Side-chain choices for a minibinder against the FAD-binding domain of carbon monoxide dehydrogenase

This site asks a binder to cover a patch of nonpolar helical surface while accommodating the acidic side chains around it. Hydrocarbon is favorable to bury, but a carboxylate gives up its water reluctantly unless it finds a polar partner. The target is the FAD-binding PCMH-type domain of the carbon monoxide dehydrogenase medium chain from Hydrogenophaga pseudoflava.

Target sequence: MIPPRFEYHAPKSVGEAVALLGQLGSDAKLLAGGHSLLPMMKLRFAQPEHLIDINRIPELRGIREEGSTVVIGAMTVENDLISSPIVQARLPLLAEAAKLIADPQVRNRGTIGGDIAHGHPGNDHPALSIAVEAHFVLEGPNGRRTVPADGFFLGTYMTLLEENEVMVEIRVPAFAQ

The starting design is a 63-residue minibinder that meets the site with two helices and an N-terminal loop.

Starting sequence: PIDHRVSDRDARRIVRLFVEHAAGASPERFGRKAEALYRVLRNYGVSQRRHDALVRKYRRELQ

Predicted structure:
């Protein structure tokens, strides 16, 4: 059996993921995917020495309401946005835009948090997050911080997300009645 | 499945929802959000001229 070319880590919590990022430094990459690890491992990314798989961290999943805010876990995929009764009722702009974005061959591979953290200016989720006045919750070694989507994207693949931070959730103000 | 182009009907619906959502924003914040929405819609075949016309149309209808 040939050993893998990388070390694989599956932390059980965001705190453990953050600790691994701090321990492993720039040699580690977060692994997030909607339904398959293989497309992300086709080496379209730089060949990392460590993969930190956040797919199984429960607190990164789900869509819920908190008062006038809809909270979207970072591991949410486009089909989850489209099918969510909360998003349909409280975020009609996001619901309609998600239907445009949902190309099964392209959009089912990524998560909303992964797309935002990637920060490509041509990607739909970064721009959409600004349009809906989203805020991002980021966890690092010193705790959590909340930053607005407006101003988060500094340039191509450059965001305010630090190398030792994990995107936890996207918070979107609900459509007012 | 949705193709790479948005229908004119769907484009109108999305811009109307945006204008309704953003109606209370300052002129500067409205502008940044509208630009961000355009960056999404252009990926699906909406011209800047058409986007801007729709924004103006629905802003007038809300007044």
């Amino acid at each position: 059996m040939i050993p893998p070319r990388f070390e694989y880590h599956a932390p059980k919590s965001v705190g453990e993921a953050v600790a691994l990022l701090g321990q492993l430094g720039s040699d580690a990459k977060l692994l997030a995917g909607g339904h398959s690890l293989l497309p992300m491992m086709k080496l379209r990314f730089a060949q990392p020495e460590h993969l930190i798989d956040i797919n199984r961290i429960p607190e990164l999943r789900g869509i819920r309401e908190e008062g006038s805010t809809v909270v979207i876990g970072a591991m949410t995929v486009e089909n989850d946005l489209i099918s969510s009764p909360i998003v349909q009722a409280r975020l009609p702009l996001l619901a309609e835009a998600a239907k445009l974005i949902a190309d099964p061959q392209v959009r089912n591979r990524g998560t909303i948090g992964g797309d935002i953290a990637h920060g490509h200016p041509g990607n739909d989720h970064p721009a959409l997050s600004i349009a809906v006045e989203a805020h991002f919750v980021l966890e690092g070694p010193n705790g959590r911080r909340t930053v607005p989507a407006d101003g988060f994207f500094l340039g191509t693949y450059m965001t305010l997300l630090e190398e030792n931070e994990v995107m936890v959730e996207i918070r979107v103000p609900a459509f007012a009645q | 499945p949705i193709d790479h182009r948005v229908s004119d009907r769907d484009a109108r619906r999305i811009v109307r929802l945006f204008v309704e959502h953003a109606a209370g924003a300052s002129p500067e914040r409205f502008g940044r959000k509208a630009e961000a929405l355009y960056r999404v819609l252009r990926n699906y075949g909406v011209s800047q001229r058409r986007h801007d016309a729709l924004v103006r149309k629905y802003r007038r209808e809300l007044q």

All structures and outcomes here are computed predictions, and none has been tested experimentally. Each variant is made from, and compared with, the working design, meaning the best sequence up to that point.

1. p.Arg29Asn/p.Lys33Val changes two basic residues on the binder's second helix. Both form salt bridges with target Glu133, and Lys33 also lies against target Ala131. Computed binding is essentially unchanged, and the starting design stays. Asn29 only grazes Glu133, while Val33 touches both Ala131 and Glu133. The salt bridges may be dispensable, or new contacts elsewhere, such as a hydrogen bond from binder His4 to target Gln105, may offset their loss.

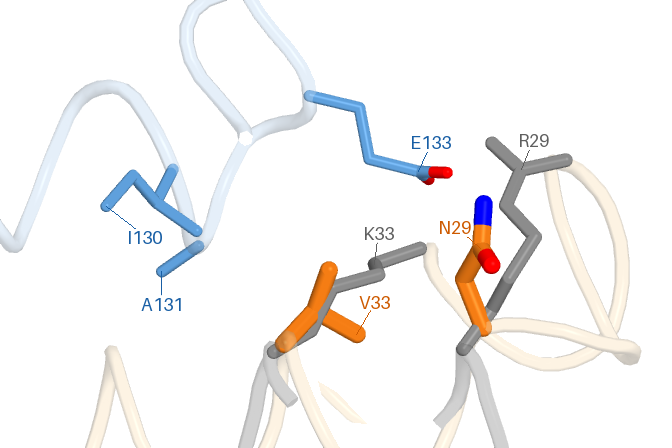
The p.Arg29Asn/p.Lys33Val changes near target Ile130, Ala131 and Glu133, with old side chains gray, new ones orange and target residues blue. Here and below, any dashes link polar atoms that lie close in one sampled model; the description keeps to bonds found in a majority of the models.

2. p.Lys33Arg changes only the lysine that contacts target Ala131 and pairs with Glu133. It is predicted to strengthen binding and enters the working design. Arginine keeps those contacts and adds a hydrogen bond to the Ala131 backbone. The likely advantage is its broad guanidinium group, which can serve a carboxylate and a backbone carbonyl at once.

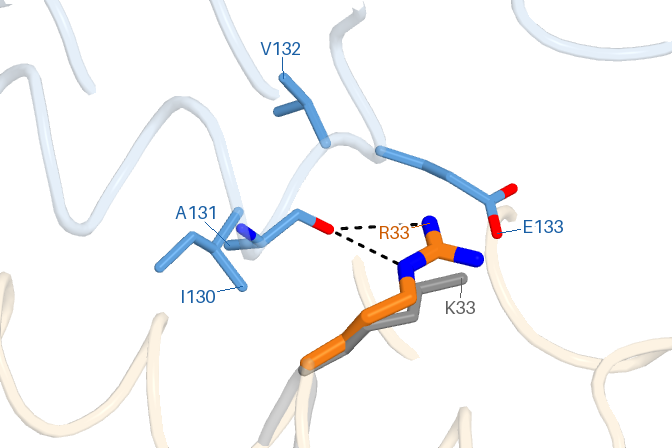
The p.Lys33Arg change beside target Ile130, Ala131, Val132 and Glu133.

3. p.His21Tyr/p.Val40Ala alters both binder helices. His21, on the first, rests against target Phe175 and hydrogen-bonds to the Pro173 backbone; Val40, on the second, covers target Ala127 and Leu128. The modelled interaction gets much weaker, and the pair is dropped. The binder cannot be placed reliably, so contacts offer no explanation and neither change can be singled out.

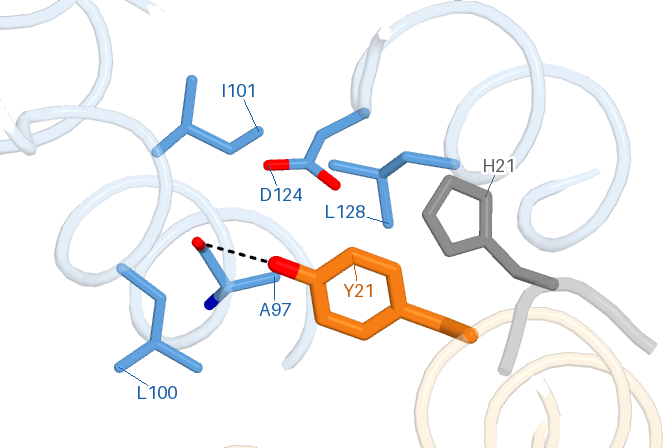
The p.His21Tyr change, with binders superposed, near target Leu100, Ile101 and Asp124.

4. p.His4Asn/p.Leu37Met replaces a binder loop histidine with no consistent partner and a second-helix leucine that just brushes target Ala131. By the score the variant is equivalent, and it is not retained. Met37 sits more fully against Ala131, Asn4 skims target Arg107, and binder Arg29 gains a salt bridge to target Asp150. These additions apparently bring little net benefit.

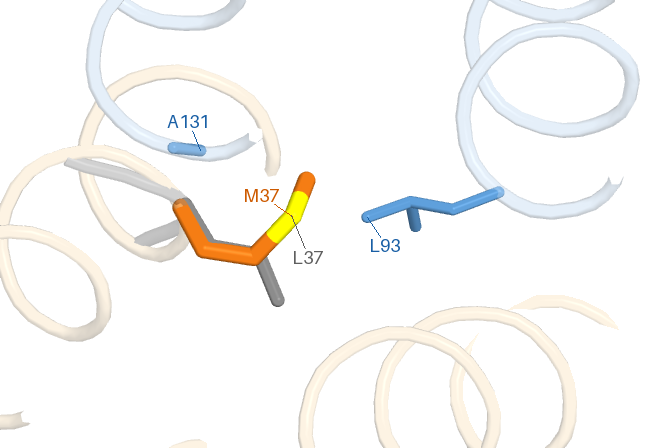
The p.Leu37Met change with target Leu93 and Ala131.

5. p.His21Phe/p.Val40His puts a nonpolar ring where histidine meets target Pro173 and Phe175, and a polar ring where valine meets Ala127 and Leu128. Computed binding goes down sharply, so neither is kept. The binder adopts a different pose, with Phe21 among target Leu93, Leu94, Leu128, Ala131 and Val132, and His40 against Ile130 and Phe153. Phenylalanine may be drawn to the hydrophobic patch, or histidine may fit poorly in valine's place; the pair cannot separate these effects.

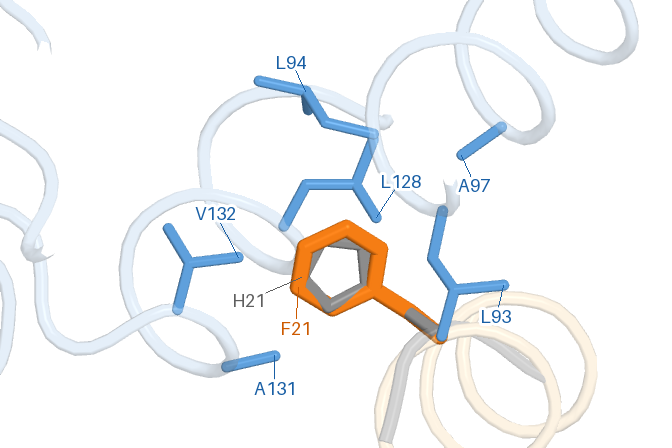
The p.His21Phe change, with binders superposed, among target Leu93, Leu94, Leu128 and Val132.

6. p.Val6Met/p.His21Leu lengthens the binder loop residue touching target Leu100 and replaces the histidine beside target Pro173 and Phe175. The combination is computed to be strongly unfavorable and is set aside. No trustworthy arrangement of the complex emerges. A leucine side chain cannot reproduce histidine's hydrogen bond, but the methionine could also be responsible.

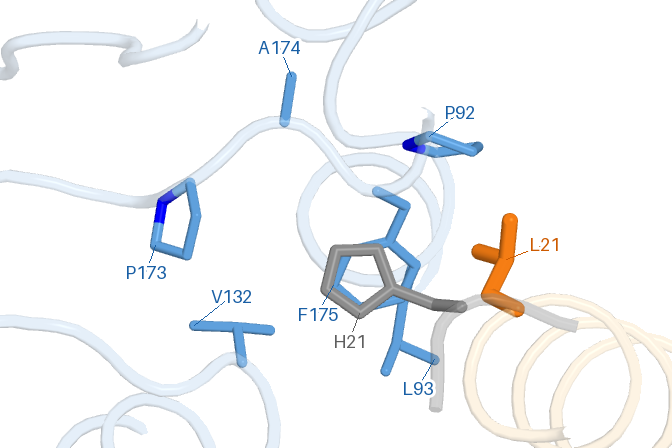
The p.His21Leu change near target Pro92, Pro173 and Phe175.

7. p.Leu17Met changes a first-helix residue lying against target Pro92 and Leu93. The variant is probably inferior by the score, and leucine stays. Methionine keeps both partners and reaches target Glu96, but binder Arg13 loses its packing against Glu96 and binder Glu20 its contact with target Phe175. Any penalty may reflect the cost of ordering a more flexible side chain.

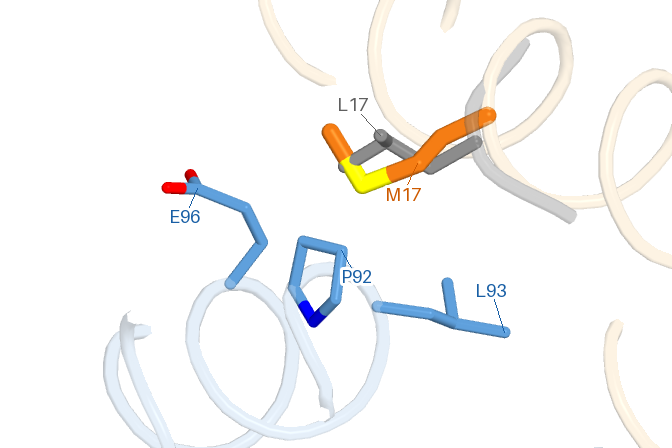
The p.Leu17Met change with target Pro92, Leu93 and Glu96.

8. p.Val40Asn substitutes an amide for the binder's branched hydrocarbon over target Ala127 and Leu128. This is predicted to weaken binding and is not carried forward. Asn40 hydrogen-bonds to the backbone of target Asp124 but gives up both nonpolar contacts, and the first helix loses packing against target Leu93 and Glu96. The hydrogen bond seems a poor exchange for hydrophobic burial.

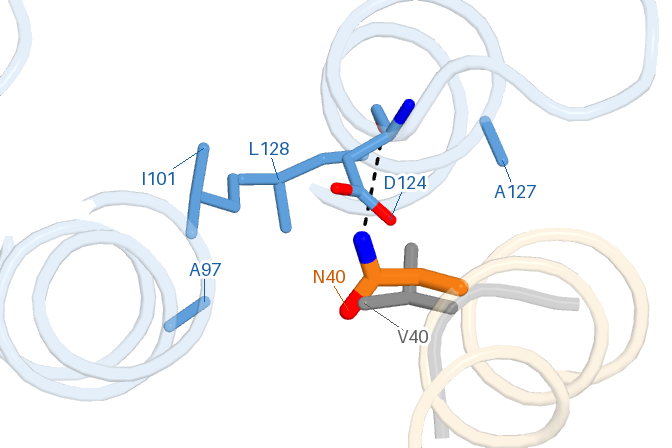
The p.Val40Asn change near target Asp124, Ala127 and Leu128.

9. p.Phe18Leu/p.Arg39Gln trims the first-helix residue touching target Leu93 and neutralizes a second-helix arginine at the fringe of target Pro121, Ala127 and Ile130. Computed binding goes up slightly, and both changes join the working design. Leu18 still meets Leu93, Gln39 only grazes Ala127, and binder Glu20 leaves target Phe175. The contacts do not explain the gain, which belongs to the pair.

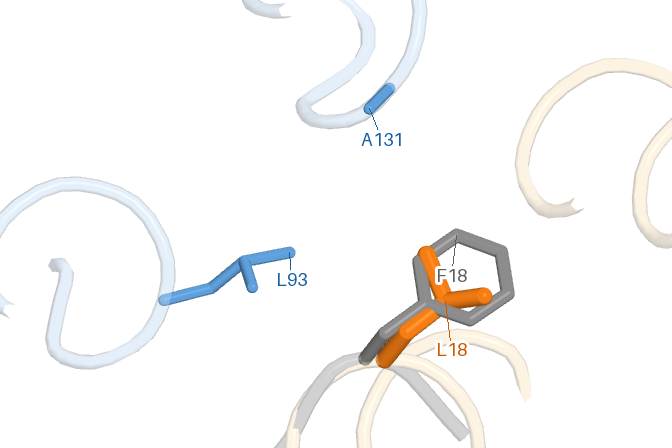
The p.Phe18Leu change beside target Leu93 and Ala131.

10. p.Tyr44Glu replaces a second-helix tyrosine that lies across target Leu100 and Asp124 and hydrogen-bonds to the latter. The modelled interaction gets weaker, so tyrosine remains. Glu44 still touches Leu100 but brings its negative charge close to Asp124. Losing the ring and its hydrogen bond probably hurts, and repulsion may add to the cost.

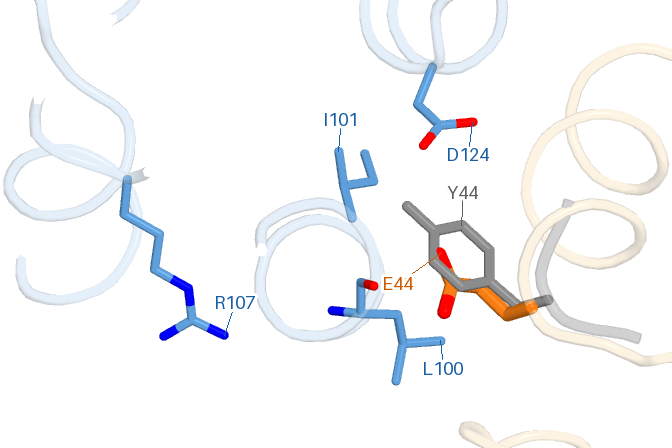
The p.Tyr44Glu change with target Leu100, Ile101, Arg107 and Asp124.

11. p.Tyr44Val puts a small, uncharged residue in place of the same bridge between target Leu100 and Asp124. It is computed to be unfavorable and is discarded. Valine retains the Leu100 contact and has none with Asp124. Since no charge is introduced here, the missing interaction with Asp124 is a plausible cause common to both replacements.

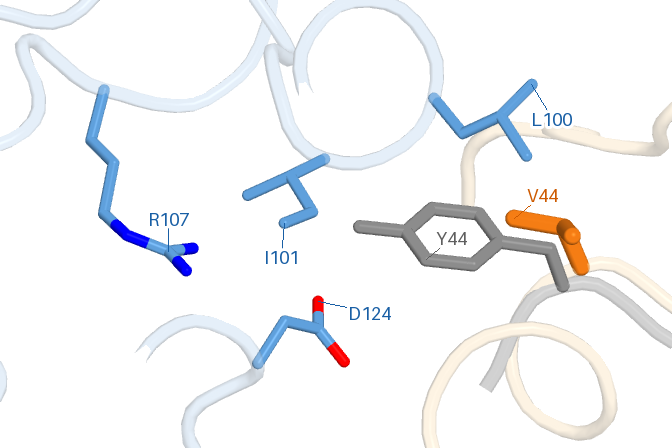
The p.Tyr44Val change with target Leu100, Ile101, Arg107 and Asp124.

12. p.Arg32Phe exchanges a second-helix arginine that leans on target Ile130 and forms a salt bridge with Asp150. Computed binding goes down, and arginine is kept. The phenyl ring touches both target residues but offers no countercharge. Covering the carboxylate without a polar partner is the likely penalty, which new contacts with target Pro92 and Ile101 evidently do not repay.

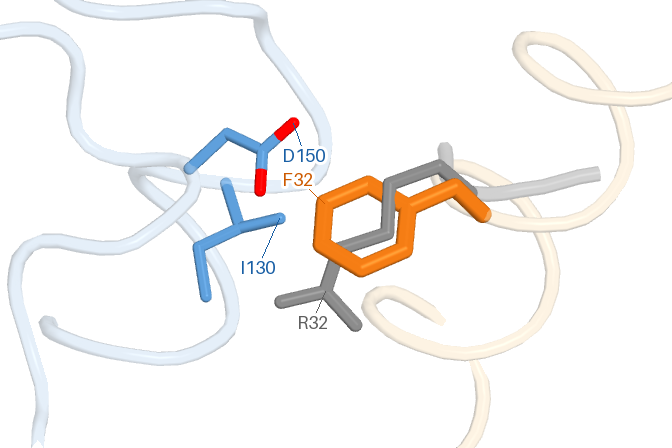
The p.Arg32Phe change beside target Ile130 and Asp150.

13. p.Ala36Leu enlarges the second-helix residue whose methyl group sits against target Ile130 and Ala131. The variant is far inferior by the score and is dropped. Leu36 adds target Ala127 to its partners, but its binder neighbors lose packing: Arg32 with target Asp150, Arg33 with Ala131, and Val40 with Ala127. The extra bulk seems to act as a wedge between closely fitted helices.

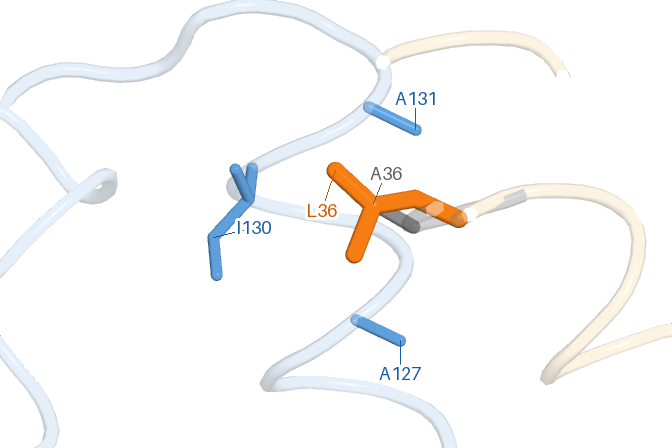
The p.Ala36Leu change against target Ala127, Ile130 and Ala131.

14. p.Val6Phe/p.Val40Gln changes two binder valines, one on target Leu100 and the other on Ala127 and Leu128. Together they are predicted to weaken binding greatly, and the working design stands. The binder's placement is too uncertain to assign contacts. A polar residue at position 40 is suspect, given the asparagine result, but the larger loop residue may contribute.

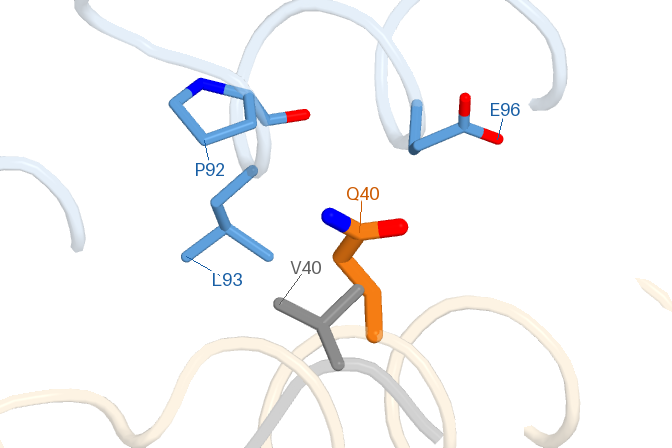
The p.Val40Gln change, with binders superposed, near target Pro92, Leu93 and Glu96.

15. p.Arg33Trp replaces the binder arginine that pairs with target Glu133 and hydrogen-bonds to the Ala131 backbone. The modelled interaction becomes much weaker, so arginine stays. Tryptophan touches both residues and hydrogen-bonds to Glu133, but the salt bridge and backbone bond disappear. Binder Arg13, Leu18 and Arg32 also lose packing. Because uncharged valine is tolerated here in variant 1, disruption by the bulky ring is a likelier cause than lost charge alone.

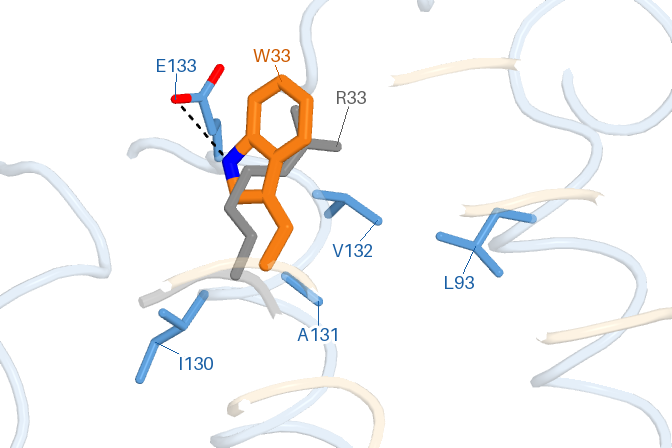
The p.Arg33Trp change near target Leu93, Ala131 and Glu133.

16. p.His4Val changes a binder loop residue that, in the current working design, touches target Asp103. Computed binding holds about level, and histidine remains. Val4 contacts Asp103 and Gln105, while binder Ile2 reaches target Val106. Together with variant 4, this suggests that the side chain at position 4 matters little.

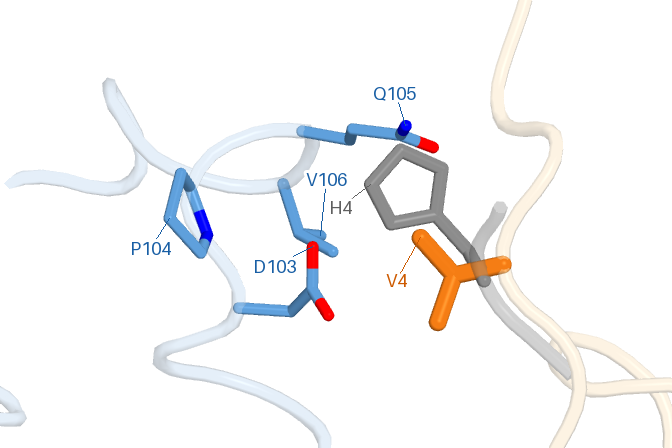
The p.His4Val change beside target Asp103, Pro104, Gln105 and Val106.

17. p.Arg13Tyr removes a first-helix arginine that lies along target Glu96 and forms a salt bridge with it. The change is computed to be roughly neutral and is not adopted. Tyrosine keeps the contact without the charge pairing, and contacts appear elsewhere with target Pro92, Gln105 and Phe175. Either these compensate, or this salt bridge is worth little in competition with water.

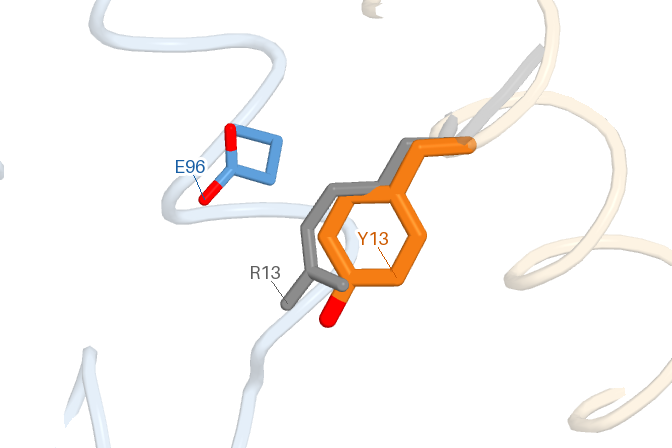
The p.Arg13Tyr change next to target Glu96.

18. p.Leu17Ile moves the branch point of a binder side chain now touching target Pro92, Leu93 and Glu96. Predicted binding is about the same, and leucine is retained. Ile17 keeps Pro92 and Leu93 but no longer reaches Glu96, while binder Tyr44 gains hydrogen bonds to target Arg107 and the Leu100 backbone. Either branched residue appears adequate here, perhaps more so than flexible methionine.

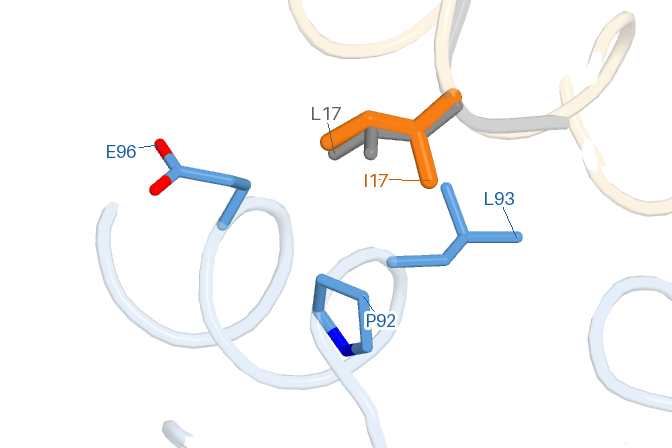
The p.Leu17Ile change with target Pro92, Leu93 and Glu96.

19. p.His21Asp puts a short acidic side chain in place of the binder histidine resting against target Phe175. Computed binding goes up, and the change is carried forward. Asp21 preserves the Phe175 contact and adds a hydrogen bond to the backbone of target Ala176, although binder Arg33 loses its packing against Ala131. A carboxylate is a good acceptor for a backbone NH, which plausibly explains the gain.

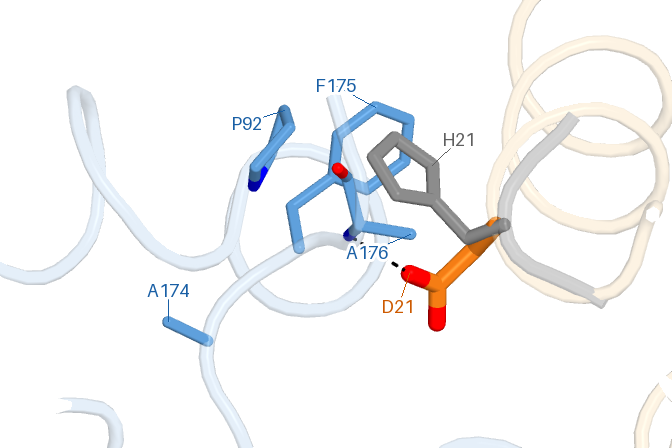
The p.His21Asp change near target Pro92, Ala174, Phe175 and Ala176.

The best design overall is variant 19, which carries p.Phe18Leu/p.His21Asp/p.Lys33Arg/p.Arg39Gln and is far superior to the starting design by the score.

Final sequence: PIDHRVSDRDARRIVRLLVEDAAGASPERFGRRAEALYQVLRNYGVSQRRHDALVRKYRRELQ

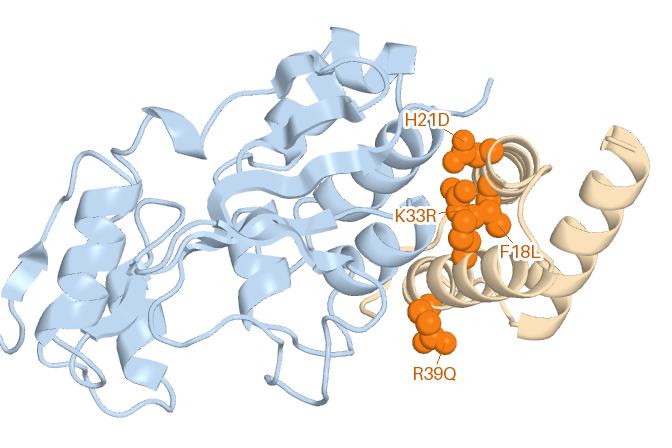
The whole final complex, with the target pale blue, the binder pale orange and side chains that differ from the start as orange spheres.

The predictions favor a binder whose second helix fits closely against target residues 127 to 131, with small Ala36 and compact, nonpolar Val40 at the center. Around them, they favor side chains that combine packing with a polar bond: Arg32 for target Asp150, Arg33 for Glu133 and the Ala131 backbone, and Tyr44 for Leu100 and Asp124. On the binder's first helix, they favor branched hydrocarbons at 17 and 18 over target Leu93, and Asp21 as an acceptor for the Ala176 backbone. Binder Val6, Ile14 and Asn43 also contact the target, but none is varied alone. Positions 4 and 13 tolerate the replacements tried.

The changes to avoid, on these predictions, are added bulk at binder position 36, a polar group at 40, aromatic rings at 32 or 33, and replacements at 44 that give up the bond to target Asp124. Tyrosine, phenylalanine and leucine at 21 also warrant caution, though each appears only alongside another change.